Researcher: The target is the putative alpha-neurotoxin RjAa16 from Rhopalurus junceus.

Target sequence: KEGYPVDWGNCKYECMSDAYCKDLCVDRKAKSGYCYKLNWFCYCEGLPDDSPIKTNGHCRPGGRRK

Starting antibody Fv: VH: EVQLVQSGAEVKKPGSSVKVSCKASGYTFTDYIMNWVRQAPGQGLEWMGEIDPEDGETFYAQKFQGRVTITADKSTSTAYMELSSLRSEDTAVYYCARDLDEDGDLLFFAYWGQGTTVTVSS VL: DIQMTQSPSSLSASVGDRVTITCRISENVRMQLAWYQQKPGKAPKLLIYAAEILEDGVPSRFSGSGSGTDFTLTISSLQPEDFATYYCQHGYRYPLTFGQGTKLEIK

Modelled complex:
């Protein structure tokens, strides 16, 4: 599956480069990933079906946001 | 069309409280975080805090912690900001402002209320 | 708190001028920066979010650039309706903060 990977607070990963997102996505067992330039969040392709991705719900303060 | 309509101007004495309302329409109220931002006369913008209307969770700027209470009423799609122990320095225009996206990941304000002038004078 | 300093604090310019406003930030906010326009008596209007993405309905003469700690708003050919105060705002972490504003006046 594909989508925005999320942390334990349901927050997407901010990015500035494709290399960062590619490493993140591969660490999550995806086939590939990139930094989506229309919002600057990492997007993964080919994730395992049970991998958490953004669906509904808000990013909770205290996740990746400091 | 998204609209945020705020309550009318208020004149208050020092030491009292003010409660400003912000009625939302044109979108699903519980899908977006609502923020409060104020602007003193001739000054810049100051973020006060936010609420997630779905569960009522709030976050306040430390400067206002203990004096500000932000609430939301899902049944009327209305957010409220109450500021207590008012001082002359609290004279400002108070805005409600909705987050840009429904994910809570982009902390930017796409829609603003018209503003509510609160004047604190003795 | 993240400190945000705009330069200049005010400027005068003529219709047709190219105008550049900068925002310096006390820490790396990545791409999480917005620019707002505010006219007297009105609420701010979002122009640009995520450093360089133009909000729907905003004229293409507005553009944003930069990353990390240094960001720029550019108006390529100033129009009469562009005389306003401009604010930057980070969306990186709480508390959210704004720059002090840049007042753009007609020369």
């Amino acid at each position: 599956k594909e989508g925005y990977p999320v942390d334990w607070g349901n927050c997407k990963y901010e990015c500035m480069s494709d290399a960062y997102c590619k490493d993140l996505c591969v660490d999550r067992k995806a086939k590939s990933g990139y930094c989506y330039k229309l919002n600057w969040f990492c997007y993964c392709e080919g994730l395992p079906d049970d991998s958490p991705i953004k669906t509904n719900g808000h990013c909770r303060p205290g996740g990746r946001r400091k | 069309e998204v609209q945020l309509v705020q309550s009318g101007a208020e004149v208050k004495k020092p030491g009292s409280s003010v409660k400003v309302s912000c009625k939302a329409s044109g979108y699903t109220f519980t899908d977006y975080i609502m923020n409060w931002v104020r602007q003193a006369p001739g000054q810049g913008l100051e973020w006060m805090g936010e609420i997630d209307p779905e569960d009522g969770e709030t976050f306040y700027a430390q400067k206002f912690q203990g004096r500000v209470t932000i609430t939301a009423d899902k049944s009327t799609s209305t957010a409220y900001m109450e500021l207590s122990s008012l001082r002359s320095e609290d004279t400002a225009v108070y805005y409600c402002a909705r987050d840009l996206d429904e994910d809570g990941d982009l902390l930017f304000f796409a829609y603003w209320g018209q503003g509510t002038t609160v004047t604190v004078s003795s | 708190d993240i400190q945000m300093t705009q330069s200049p604090s005010s400027l005068s310019a003529s219709v047709g001028d190219r105008v550049t406003i900068t925002c310096r930030i006390s820490e790396n906010v990545r791409m999480q920066l917005a620019w707002y326009q505010q006219k007297p008596g009105k609420a701010p209007k979002l122009l640009i979010y995520a450093a360089e993405i133009l909000e729907d309905g905003v004229p293409s003469r507005f553009s944003g650039s930069g990353s990390g700690t240094d960001f720029t708003l550019t108006i390529s050919s100033l129009q009469p309706e562009d005389f306003a105060t401009y604010y930057c705002q980070h969306g990186y972490r709480y508390p959210l903060t704004f720059g002090q504003g840049t007042k753009l006046e007609i020369k």

Modeller: All structures and binding effects here are computed, not measured.

Researcher: Numbering each chain sequentially, what happens with VH L106P and VL Y94H?

Modeller: The variant is a far poorer predicted binder. In the parent sequence, VH L106 in CDR-H3 rests against target F41, and VL Y94 in CDR-L3 against target P61. The variant cannot be placed reliably, so its contacts are unknown. Proline may distort CDR-H3 and remove a hydrophobic contact, though the edits aren't separated here.

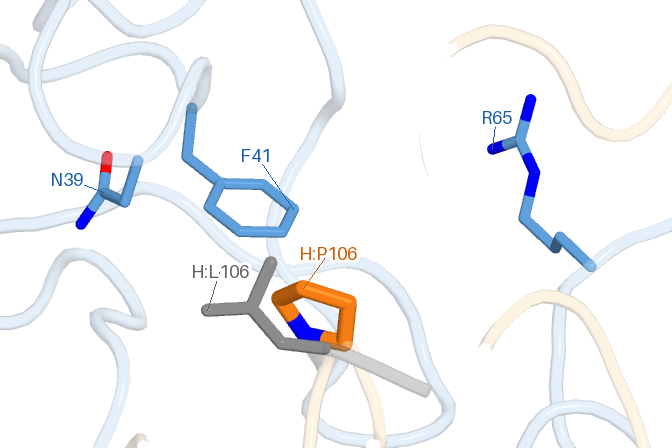
VH L106P near target N39, F41 and R65, with the old side chain gray, the new one orange and target residues blue. The close-ups each come from a single predicted structure, whose polar contacts are dashed; the text goes by what most predictions agree on, which may be fewer bonds.

Researcher: What about VH D103E and D105M with VL Y92Q?

Modeller: These also give a much poorer predicted binder, with no dependable pose. In CDR-H3, D103 forms a salt bridge with target K12, and D105 with target K54, while VL Y92 touches target E14. Glutamate moves one charge outward and methionine removes the other, which plausibly spoils the fit to the lysines.

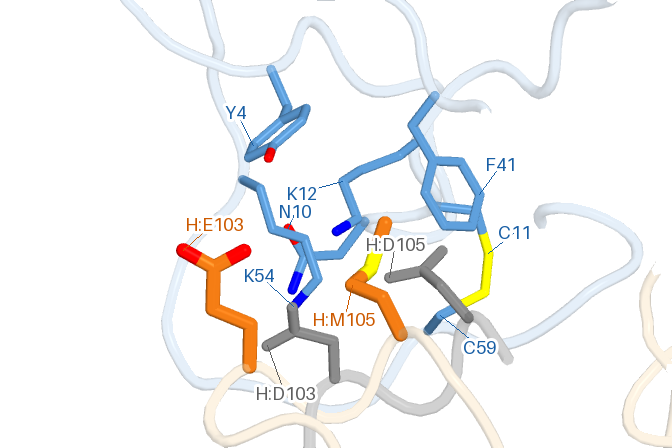
VH D103E and D105M near target K12, F41, K54 and C59.

Researcher: And VH D52H with VL R30Y?

Modeller: That is a better predicted binder, and it becomes the parent sequence. In CDR-H2, histidine keeps the hydrogen bond and packing with target H58 but gives up the salt bridge to target R60. In CDR-L1, arginine lay against target M16, whereas tyrosine covers E14 and C15 too. The ring's broader contact may outweigh the losses, which include VH I33 against target H58, VH D103's packing against target K12, and VL A50's backbone bond to target W40.

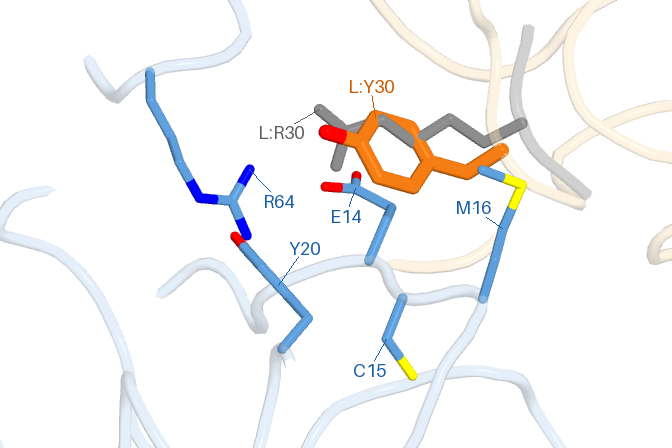
VL R30Y beside target E14, C15 and M16.

Researcher: What does VH Y32N do?

Modeller: It makes a better predicted binder and is carried forward. This CDR-H1 position only grazes target H58 with either side chain. However, VH I33 regains its contact with H58, and VH D103 lies against target K12 again. The benefit may be indirect, with the smaller residue letting nearby loops settle.

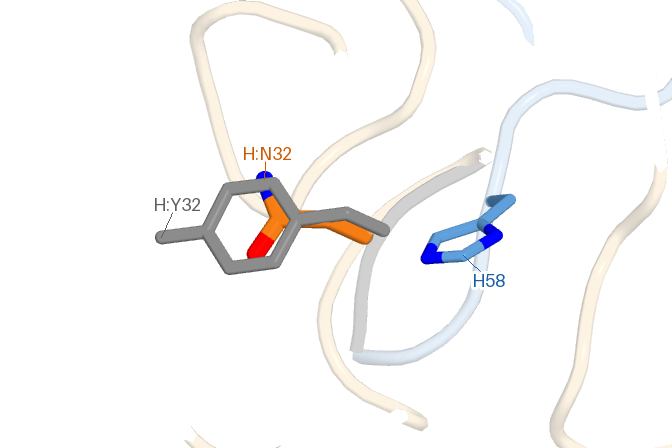
VH Y32N near target H58.

Researcher: Next door, how do VH T30D and D31A fare?

Modeller: The variant is about as good a predicted binder, so the parent sequence stays. Position 30 remains at the fringe of target H58. Position 31 bonds to H58 through the backbone, which alanine can do as well as aspartate.

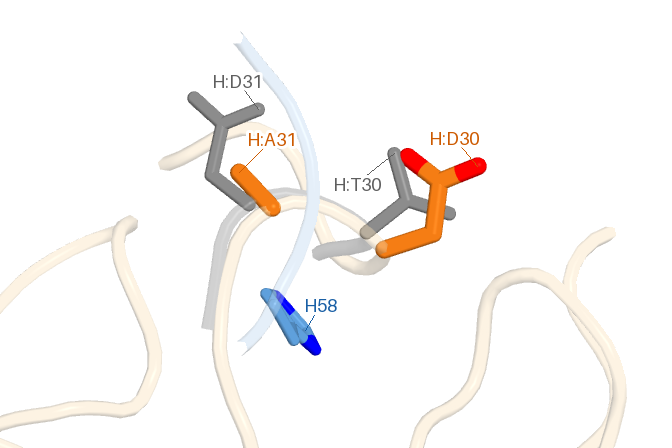
VH T30D and D31A near target H58.

Researcher: Suppose it is VH D31E with VH E50P?

Modeller: Then we have a poorer predicted binder. Glutamate at 31 keeps the backbone bond to target H58, and position 50 in CDR-H2 has no lasting target contact before or after. VH F59 loses its contact with target P61, though. Proline might disturb the structure supporting F59, but neither edit is tested alone.

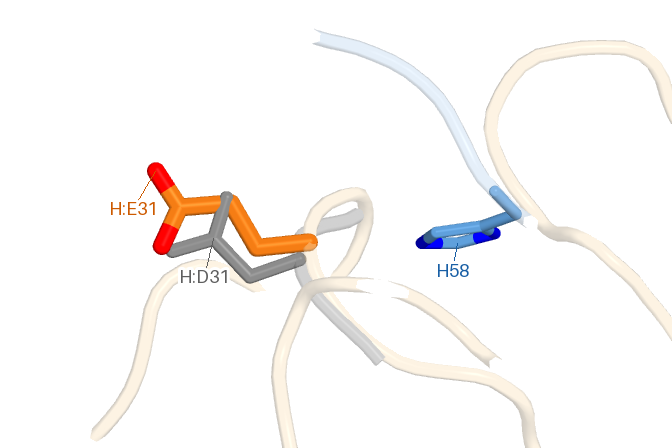
VH D31E near target H58.

Researcher: What comes of VH G104E with VL Q32E?

Modeller: A far poorer predicted binder, with no trustworthy pose. G104 sits between the CDR-H3 aspartates and skims target H58, C59 and R64, so there may be little room for a side chain. VL Q32 lies against target E14, where another glutamate could be repelled. Either edit could be responsible.

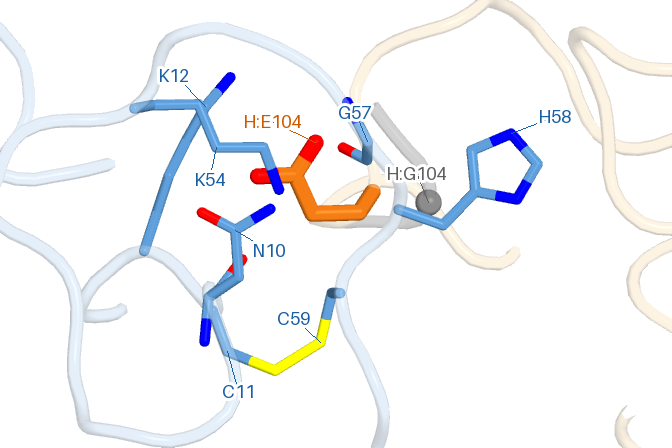
VH G104E laid onto the parent's pose, near target K12, K54, H58 and C59.

Researcher: How about VL Y92L alone?

Modeller: It is neither a clearly better nor a clearly poorer predicted binder, and isn't kept. Leucine sits against target E14 just as tyrosine does, which suggests that this CDR-L3 contact needs neither the ring nor the hydroxyl.

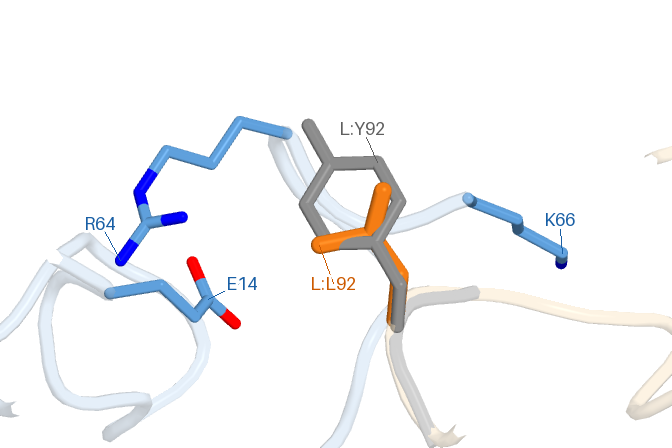
VL Y92L near target E14, R64 and K66.

Researcher: And VH H52D with VL Y30R and VL E52I?

Modeller: Together they make a much poorer predicted binder. The first two undo earlier edits, removing the histidine against target H58 and R60 and the tyrosine across target E14 to M16. The third replaces a CDR-L2 glutamate lying against target W40. No reliable pose emerges. The starting design binds in the prediction with both restored residues, so E52I or the combination may matter.

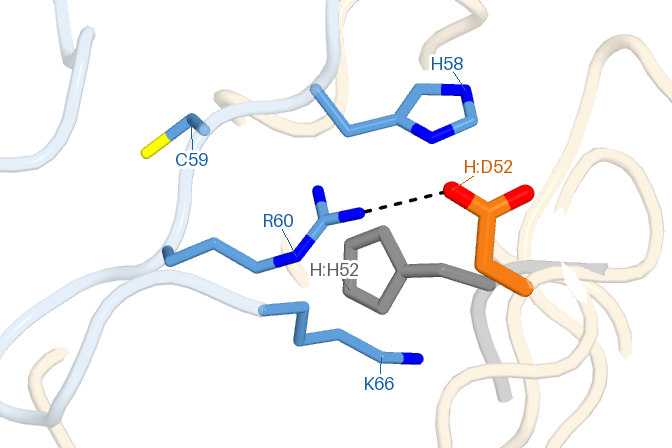
VH H52D near target H58, C59, R60 and K66.

Researcher: What is the effect of VH D55N and L106D?

Modeller: This variant, too, is a far poorer predicted binder that cannot be placed with confidence. Asparagine removes the charge behind D55's salt bridge to target R60, and aspartate puts a charge where leucine meets target F41. As with the earlier proline, losing that hydrophobic contact is a plausible cause, though again not isolated.

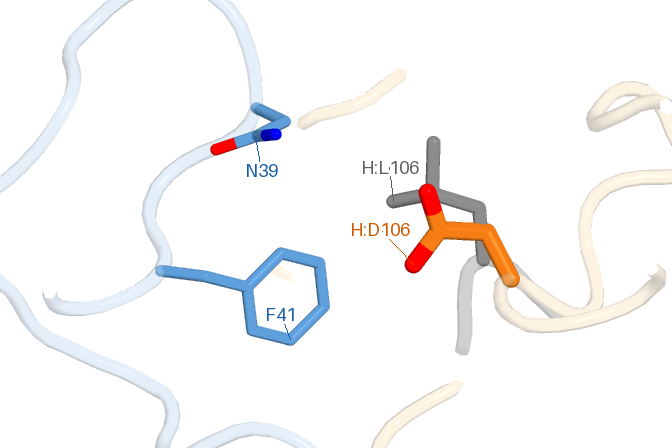
VH L106D laid onto the parent's pose, near target N39 and F41.

Researcher: What if the acids are exchanged, with VH E50D and D55E?

Modeller: The result is a poorer predicted binder. Position 50 still makes no steady contact. Glutamate at 55 loses the salt bridge and only brushes target H58 and R60, although VL Y92 gains a backbone bond to target R65. Reach, as well as charge, appears to matter at 55.

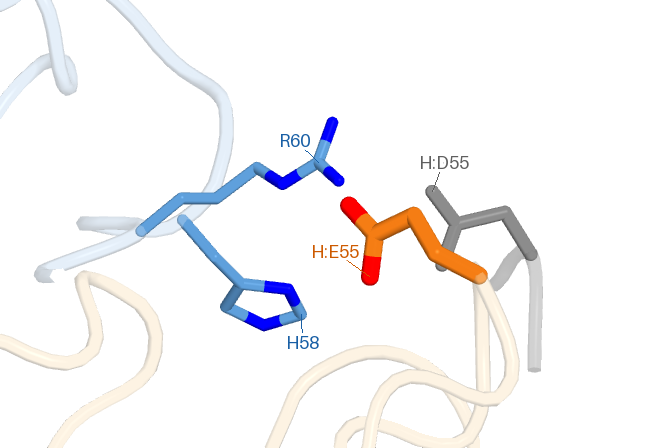
VH D55E near target H58 and R60.

Researcher: How does VH E102K with VL Y30L compare?

Modeller: It is a far poorer predicted binder. In CDR-H3, E102 skirts target G57 and H58, and lysine skirts only H58. VL L30 keeps target E14 and M16 but misses C15. VH I33 also loses target H58, and VH D103 loses both its packing and its salt bridge with target K12. A positive charge near the target's lysines may unsettle the loop, while leucine covers less surface than tyrosine.

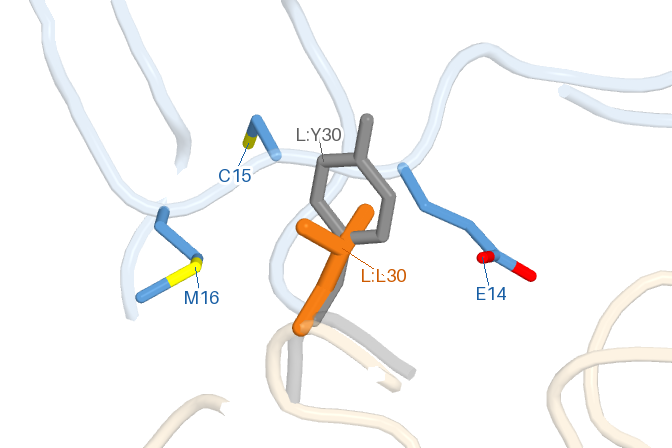
VL Y30L beside target E14, C15 and M16.

Researcher: What about VH A110D with VL Y94H?

Modeller: This pair yields a better predicted binder and becomes the parent sequence. Position 110 in CDR-H3 has no steady target contact either way, and VL H94 rests against target P61 as tyrosine did. VH H52 gains a hydrogen bond to target R60, while VH D103 loses its packing against target K12. These contacts don't clearly explain the gain. Since Y94H is tolerated here, L106P looks the likelier problem in the first variant.

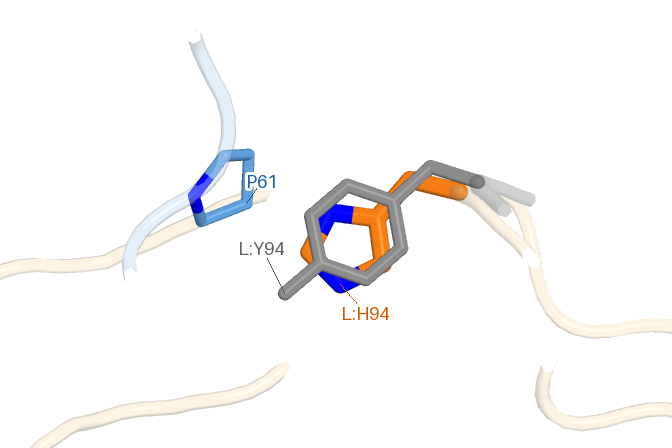
VL Y94H beside target P61.

Researcher: And VH E102P with VL A50P and Y92L?

Modeller: A better predicted binder results, and all three edits are kept. VH E102 bonds to target H58 through its backbone in this parent sequence, and proline preserves that. In CDR-L2, A50 only grazes target W40, whereas proline fits against both N39 and W40. VL L92 keeps target E14, and VL Q32 gains a hydrogen bond to the backbone of target N39. Y92L alone changed little earlier, so the prolines are likelier contributors, perhaps through added packing and stiffer loops.

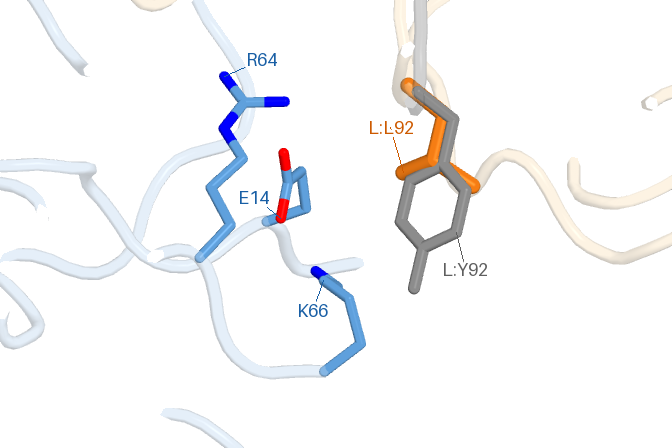
VL Y92L near target E14, R64 and K66.

Researcher: What happens with VH I33N and D105W plus VL M31Q?

Modeller: They give a much poorer predicted binder with no credible pose. VH I33 against target H58 and VL M31 against target W40 both turn polar. Tryptophan at 105 cannot form aspartate's salt bridge to target K54, is unlikely to keep its bond to the backbone of K12, and may crowd F41. The blame can't be apportioned.

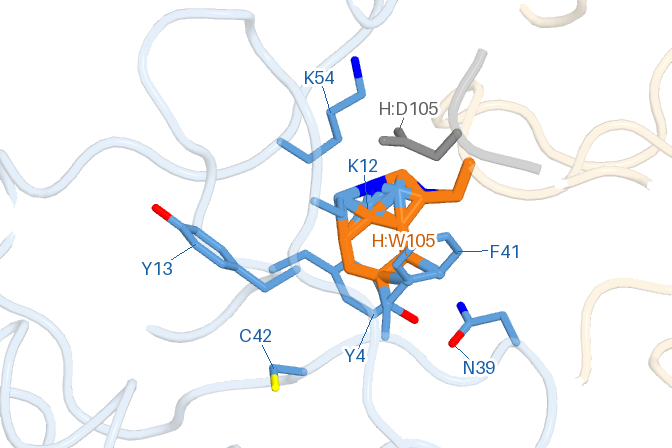
VH D105W near target K12, N39, F41 and K54.

Researcher: And VL M31W by itself?

Modeller: That edit alone makes a far poorer predicted binder, again without a reliable pose. Methionine in CDR-L1 nestles against target W40, and a rigid tryptophan may be too bulky there. Taken with the glutamine variant, this suggests a preference for a flexible, nonpolar side chain.

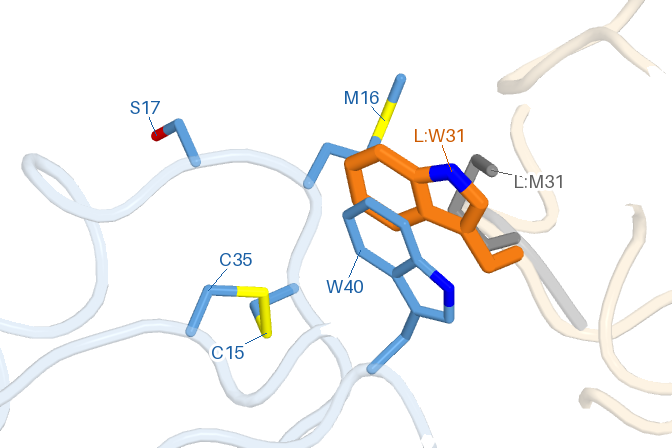
VL M31W laid onto the parent's pose, near target C15, M16 and W40.

Researcher: Which design is best overall?

Modeller: The one carrying VH Y32N, D52H, E102P and A110D with VL R30Y, A50P, Y92L and Y94H. It is a far better predicted binder than the start, and its interface is confidently modelled.

Final sequence: VH: EVQLVQSGAEVKKPGSSVKVSCKASGYTFTDNIMNWVRQAPGQGLEWMGEIHPEDGETFYAQKFQGRVTITADKSTSTAYMELSSLRSEDTAVYYCARDLDPDGDLLFFDYWGQGTTVTVSS VL: DIQMTQSPSSLSASVGDRVTITCRISENVYMQLAWYQQKPGKAPKLLIYPAEILEDGVPSRFSGSGSGTDFTLTISSLQPEDFATYYCQHGLRHPLTFGQGTKLEIK

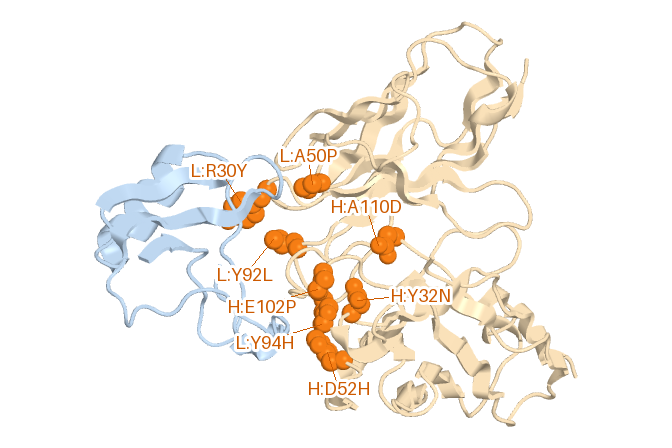
The final complex, with the target pale blue, the binder pale orange and side chains that differ from the start as orange spheres.

Researcher: So what does this target want from a binder?

Modeller: The predictions favor short acidic side chains at VH 103 and 105 for target K12 and K54, with glycine between them and leucine at VH 106 against target F41. Target R60 pairs with VH D55 and E57, while target H58 is held by VH I33, VH H52 and the backbone at VH 31 and 102.

On VL, they favor tyrosine at 30 across target E14 to M16, methionine at 31 and proline at 50 against target W40, and glutamine at 32 reaching target N39. Tyrosine or leucine serves at 92, and tyrosine or histidine at 94 against target P61.

They disfavor tryptophan at VL 31, the clearest case because it is tested alone. More tentatively, since these edits come in combinations, they argue against lengthening or neutralizing the salt-bridging aspartates at VH 55, 103 and 105, putting lysine at VH 102 or glutamate at VH 104 or VL 32, and replacing the hydrophobic contacts at VH 33, VH 106 or VL 31 with polar ones.